Editing a minibinder against a bacterial DUF4440 domain-containing protein

Target, the DUF4440 protein: MEELHEVAAALRAREPLFHREAFGLTREYHERMTESDFWEVGASGRRYSREYIIESLEKRYASLIRTTWYIEDFQCREIAEQNYLVTYTLFQGERLSRRSTIWRRSGSDWKVVYHQGTLVE

Starting binder, 63 residues: SEEEDEEADDADAAADETPEGMIKNLPADAKHIRYLLAKGDGAEAFRLFEEFLYNFRQLLKMQ

The two are predicted to dock like this:
Amino acid sequence: MEELHEVAAALRAREPLFHREAFGLTREYHERMTESDFWEVGASGRRYSREYIIESLEKRYASLIRTTWYIEDFQCREIAEQNYLVTYTLFQGERLSRRSTIWRRSGSDWKVVYHQGTLVE
Amino acid sequence: SEEEDEEADDADAAADETPEGMIKNLPADAKHIRYLLAKGDGAEAFRLFEEFLYNFRQLLKMQ
């Protein structure tokens, strides 16, 4: 079992969710790194299904312009065996949001279970 | 369909991944780089600057 410090470093390298292109850009990768029942709440409060997100990412990675970002206050906690809660503040241009992601370790893979953003004024 | 609330769909940040969005966010990006430098996080400041520069180059190609 990895120490929490090592898990936190691995998950920090994968956040912000879907903005770490070095890990993969393909539909196949996104299908592998998301649980079959994955869903998320965007910072606006809208609910998004797994399939909608995967389709959106395909369109997004065709774009020439990328969102600039940085994060602060990254924290990682084990909430159950092989399941981790990651929380952080995300800055994207003028947009500021609080983010939470539930990650599950599956063998040598990481799968996202749930993600939620909340806009901050 | 007829969704006009592109700002509410930030799950993929699509509205900001346009030339107009990049230009709109220039002041905030500059402020963030300055902030990161001031607090001693030079590595993150540099990474953000590289992304900003990449976007600026893409904007020039679209002229």

The binder's first helix and following loop meet target Tyr48, Arg60, Thr67 and Arg95. Its second and third helices cover the target stretch from Leu64 to Glu72 and the loop around Gly93. All structures and outcomes here are computed predictions, not measurements. Each step edits the baseline, the best design so far.

Problem 1. Does H32V/Q58W leave predicted binding better or worse than the baseline's?

Solution. Far worse, so the baseline stays. Binder His32 rests against target Tyr70, Phe91 and Gly93, and binder Gln58 against target Leu64. Valine may underfill its site or tryptophan may crowd its own, but the variant has no reliable pose to check.

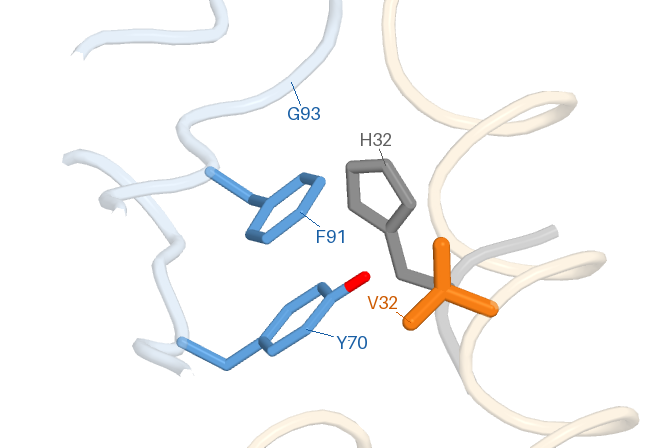
H32V overlaid on the earlier pose, with the old side chain gray, the new orange, and target Tyr70, Phe91 and Gly93 blue. In every panel, a dashed line is a polar contact in that particular model; the description keeps to bonds found in a majority of the models.

Problem 2. Would E17R/R47F be expected to bind any differently?

Solution. Yes, more weakly, and both edits are dropped. Binder Glu17 forms a salt bridge with target Arg60, while binder Arg47 hydrogen-bonds to the target's Trp69 backbone. The new pose is uncertain, but arginine could repel Arg60, and phenylalanine's ring cannot donate that bond.

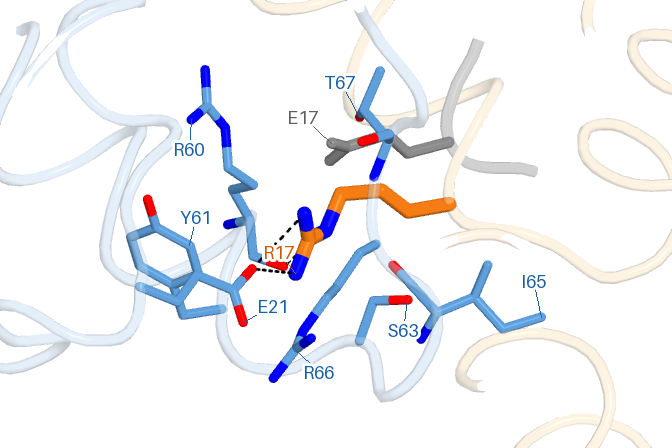
E17R with target Arg60, Ile65, Arg66 and Thr67.

Problem 3. Which word fits the modelled binding of D12Q/A13Y: stronger or weaker?

Solution. Neither; it is about equal, and the baseline stands. Binder residue 12 loses its backbone hydrogen bond to target Arg60, and binder residue 13 leaves target Thr67. New bonds from binder Asp9 to target Ala43 and Ser44 may compensate.

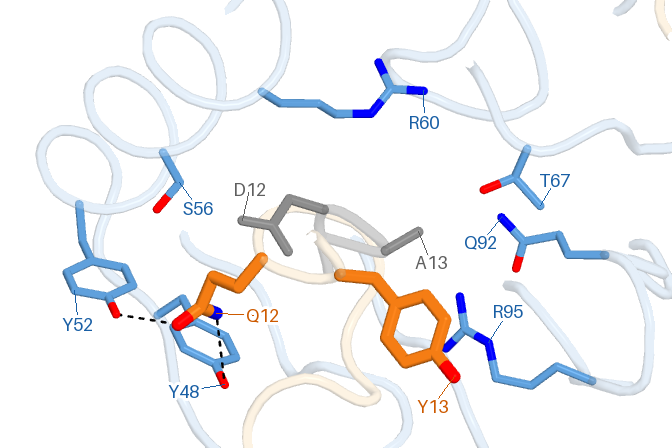
D12Q/A13Y with target Tyr48, Arg60, Thr67 and Arg95.

Problem 4. Does A8L/R47V make the binder stickier in the prediction?

Solution. No, less sticky, so neither is kept. Binder Ala8 only grazes target Arg46 and Tyr48, and where leucine would sit is unclear. Valine's side chain cannot replace binder Arg47's bond to target Trp69, a possible cost.

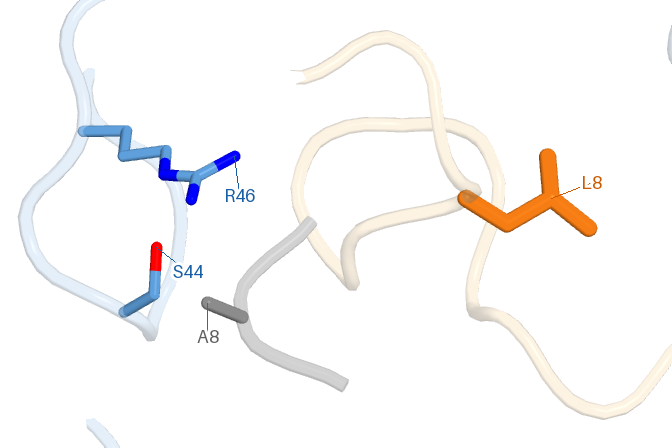
A8L overlaid on the earlier pose, with target Ser44 and Arg46.

Problem 5. Would T18I/R47H be worth keeping for binding purposes?

Solution. No, predicted binding declines sharply. Binder Thr18 merely brushes target Ile65, while histidine at binder position 47 may be too short to reach the target's Trp69 backbone. Without a dependable pose, this remains conjecture.

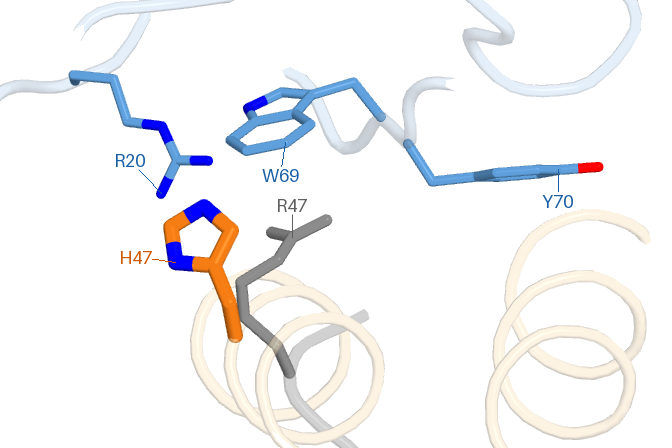
R47H with target Arg20, Trp69 and Tyr70.

Problem 6. Does A11L/F52R leave computed binding better or worse?

Solution. Worse, and the baseline holds. Binder Ala11 sits against target Tyr48, and binder Phe52 skims target Thr68. The variant cannot be placed reliably; leucine may crowd the tyrosine, or arginine may unsettle the binder's own packing.

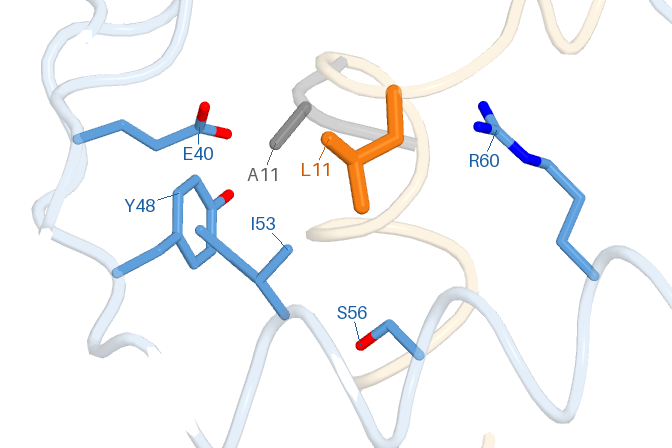
A11L with target Glu40, Tyr48 and Ile53.

Problem 7. Would D12T/E44Q be predicted to bind any differently?

Solution. Yes, more strongly, and it becomes the baseline. Binder residue 12 trades a backbone bond to target Arg60 for contact with target Ile53 and Leu57, which plausibly suit threonine's methyl group. Binder Gln44 stays against target Tyr70 and adds a hydrogen bond to the Ile71 backbone, perhaps because an amide can donate where a carboxylate cannot. Either edit could explain the gain.

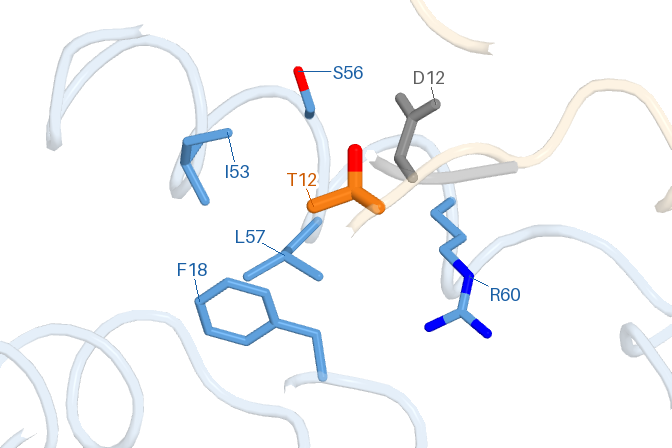
D12T with target Ile53, Leu57 and Arg60.

Problem 8. Which describes the expected binding of E6A/A15P: stronger or weaker?

Solution. Stronger, and both edits join the baseline. Binder Ala15 has no lasting contact, whereas Pro15 nestles against target Gln92 and Arg95 and bonds through its backbone to target Thr67. Proline may stiffen the loop usefully. Binder Ala6 gives up a glancing contact with target Arg46, which now forms a salt bridge with binder Glu7. The edits' contributions cannot be separated.

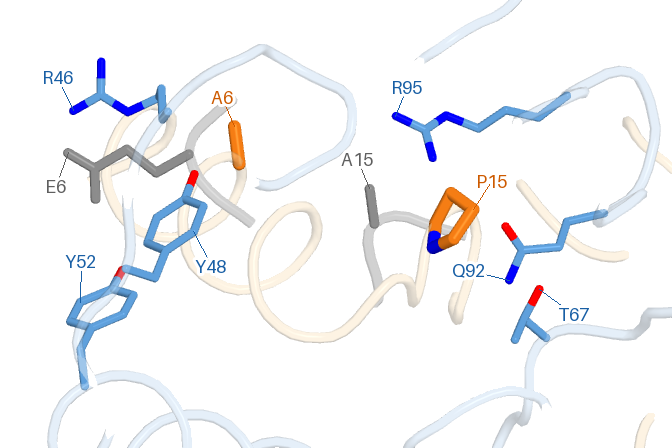
E6A/A15P with target Arg46, Thr67, Gln92 and Arg95.

Problem 9. Does P15G/Y54F make the modelled binder stickier?

Solution. No, far less sticky, so both are discarded. Binder Gly15 loses proline's contacts except for a light touch on target Thr67, and may loosen the loop. Binder residue 54 moves from grazing target Leu64 to leaning on target Arg66, so it may also contribute.

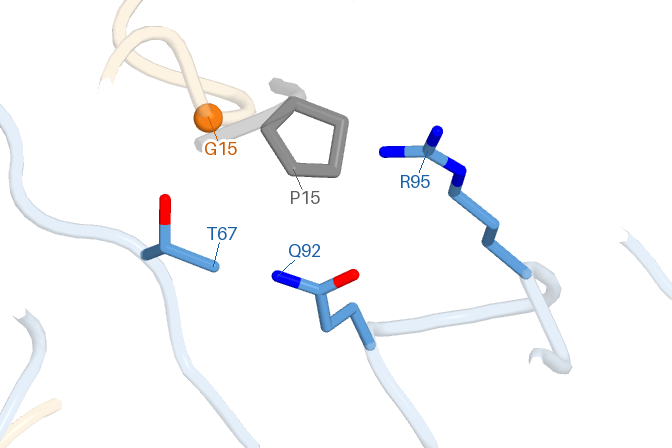
P15G with target Thr67, Gln92 and Arg95.

Problem 10. If T12M/L36Y were adopted, would it be worth keeping?

Solution. No, predicted binding falls steeply. In the baseline, binder Thr12 now lies against target Ser56 and Leu57, and binder Leu36 against target Tyr70. The larger replacements might not fit, though no trustworthy pose confirms this.

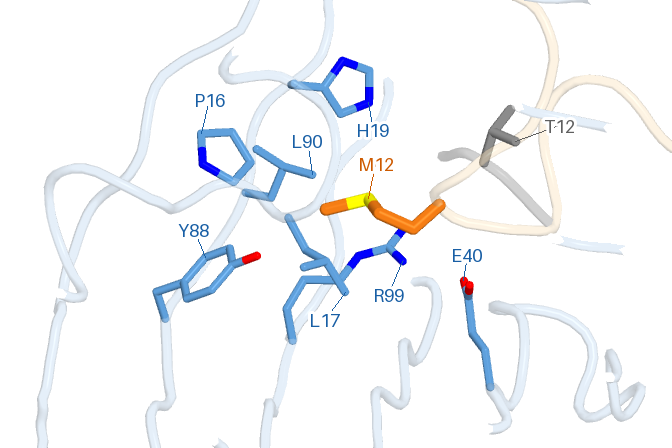
T12M with target His19, Glu40 and Arg99.

Problem 11. Does E7D/A28V leave predicted binding better or worse?

Solution. Worse, leaving the baseline unchanged. Binder Asp7 keeps glutamate's charge but loses the salt bridge to target Arg46, suggesting that reach matters. Binder Val28 meets target Gly93 and Glu94 as alanine does.

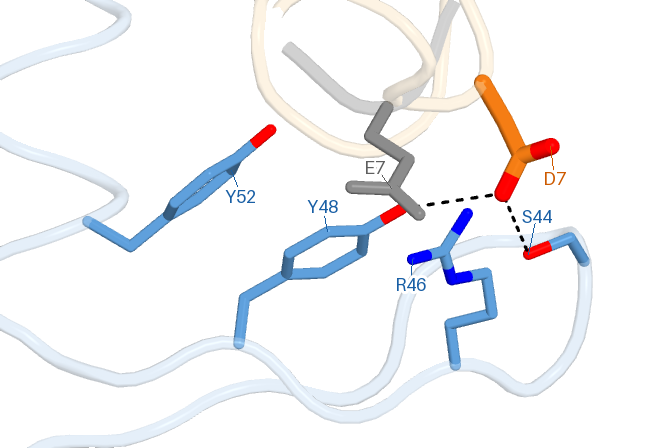
E7D with target Ser44, Arg46 and Tyr48.

Problem 12. Would H32A/E51I be expected to bind any differently?

Solution. Yes, more weakly, so it is set aside. Binder Ala32 keeps target Tyr70 but loses Gly93. Binder Ile51 retains target Arg66 and Thr68 and adds Trp69, but removes a negative charge beside that arginine. The binder also shifts, obscuring the cause.

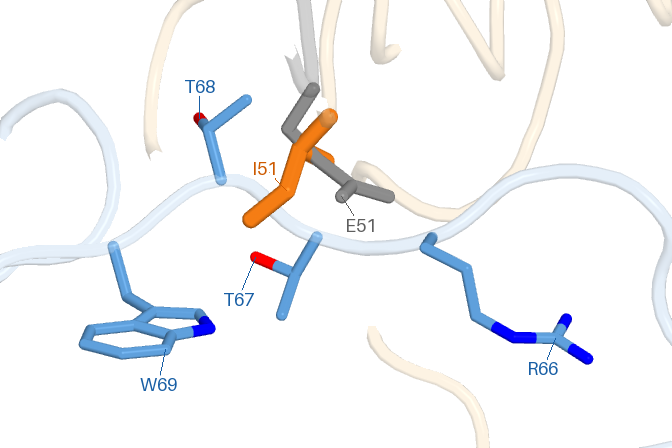
E51I with target Arg66, Thr68 and Trp69.

Problem 13. Which word suits the computed binding of E7Q/Q44K: stronger or weaker?

Solution. Much weaker, and the baseline remains. Neutral binder Gln7 cannot form a salt bridge with target Arg46, and binder Lys44 may not reproduce glutamine's fit at target Tyr70 and Ile71. The variant's placement is too uncertain to tell which matters.

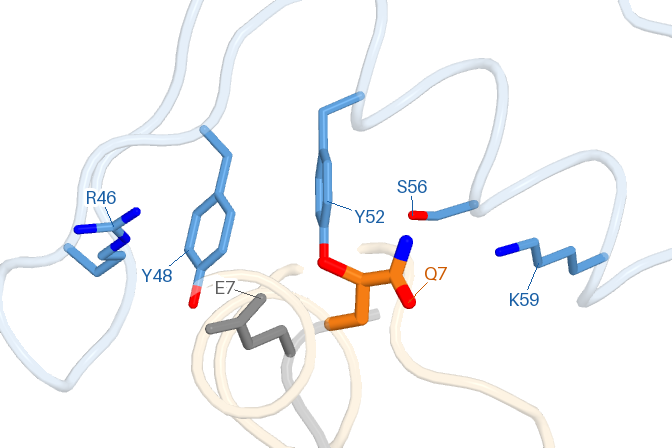
E7Q with target Arg46, Tyr48 and Tyr52.

Problem 14. Is D10T/E51Q predicted to make the binder stickier?

Solution. No, less sticky, and neither edit advances. Binder Asp10 hydrogen-bonds to target Ala43, Ser44 and Tyr48, whereas threonine simply rests against target Glu40, Tyr48 and Ile53. Binder Gln51 keeps target Thr68 but leaves Arg66. Either missing carboxylate could be responsible.

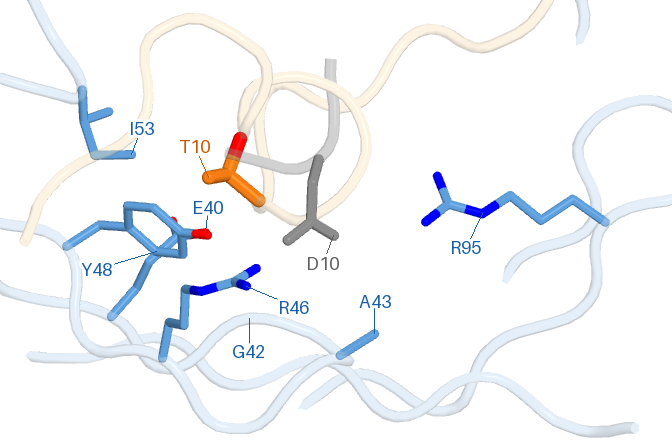
D10T with target Glu40, Ala43, Tyr48 and Ile53.

Problem 15. Would A11G/L48M be worth adopting for binding purposes?

Solution. No, modelled binding drops greatly. Binder Gly11 loses alanine's contact with target Tyr48 and Tyr52, and may destabilize the helix. Binder Met48 stays on target Tyr70 but exchanges Thr68 for Trp69, while binder Arg47 ends up near target Arg20, a possible repulsion.

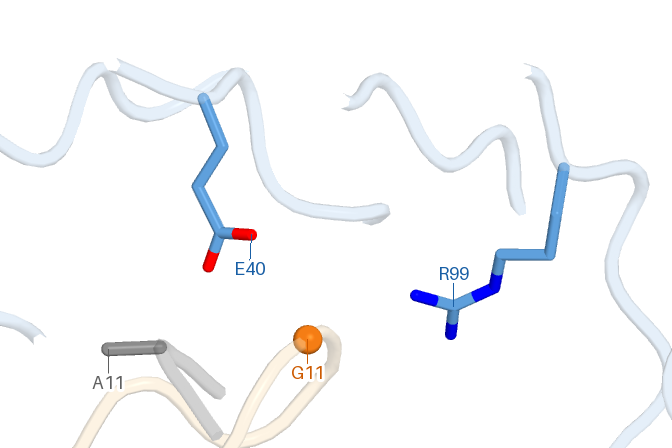
A11G, with the old binder overlaid on the new pose, beside target Glu40 and Arg99.

Problem 16. Does A11Q/R47Y leave expected binding better or worse?

Solution. Far worse, so neither is retained. Binder Gln11 keeps target Tyr48 and Tyr52 and adds Ile53. Binder Tyr47 still touches target Trp69 but loses the bond to its backbone, and binder Glu7 parts from target Arg46. The extra packing apparently cannot offset these polar losses.

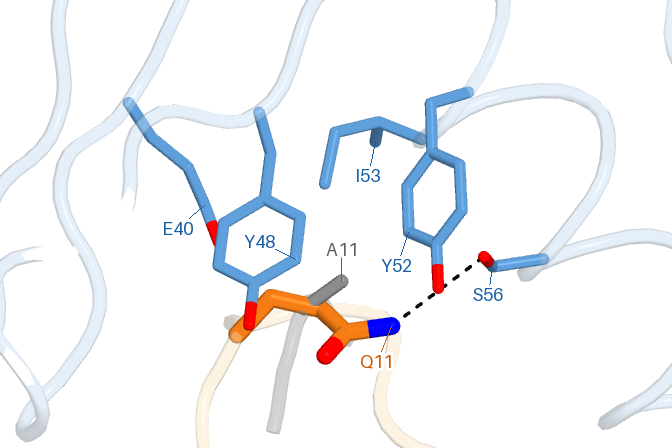
A11Q with target Tyr48, Tyr52 and Ile53.

The best design carries E6A/D12T/A15P/E44Q, from steps 7 and 8. It is predicted to bind far better than the start, with a confidently modelled interface.

Final binder: SEEEDAEADDATAAPDETPEGMIKNLPADAKHIRYLLAKGDGAQAFRLFEEFLYNFRQLLKMQ

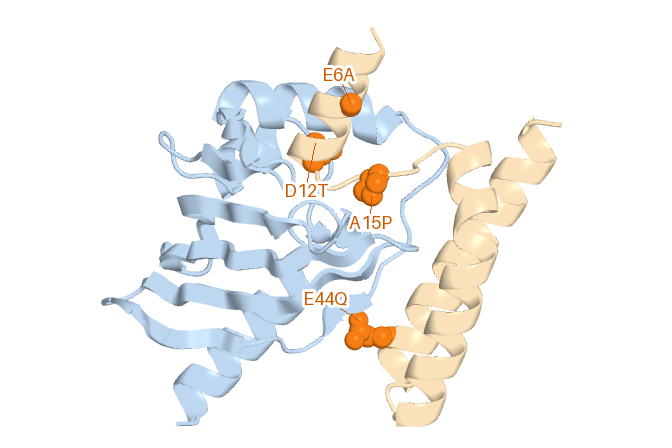
The final complex, with the target pale blue, the binder pale orange and the E6A/D12T/A15P/E44Q side chains as orange spheres.

Because edits come in pairs, preferences at single positions are inferences. In the binder's first helix, the predictions favor a long acidic Glu7 for target Arg46, a hydrogen-bonding Asp10 for the target's Ala43 and Ser44, a small Ala11 against target Tyr48 and Tyr52, and a compact Thr12 beside target Leu57. In the binder's loop, they favor a rigid Pro15 against target Gln92 and Arg95, and an acidic Glu17 facing target Arg60.

Around target Tyr70, they favor binder His32, Leu36 and Leu48 for packing, with binder Gln44 and Arg47 hydrogen-bonding to the target backbone and an acidic binder Glu51 near target Arg66. They argue against removing those acidic charges, putting glycine at binder position 11 or 15, enlarging binder Ala11, shrinking binder His32, or replacing binder Arg47 with an aromatic or short nonpolar side chain.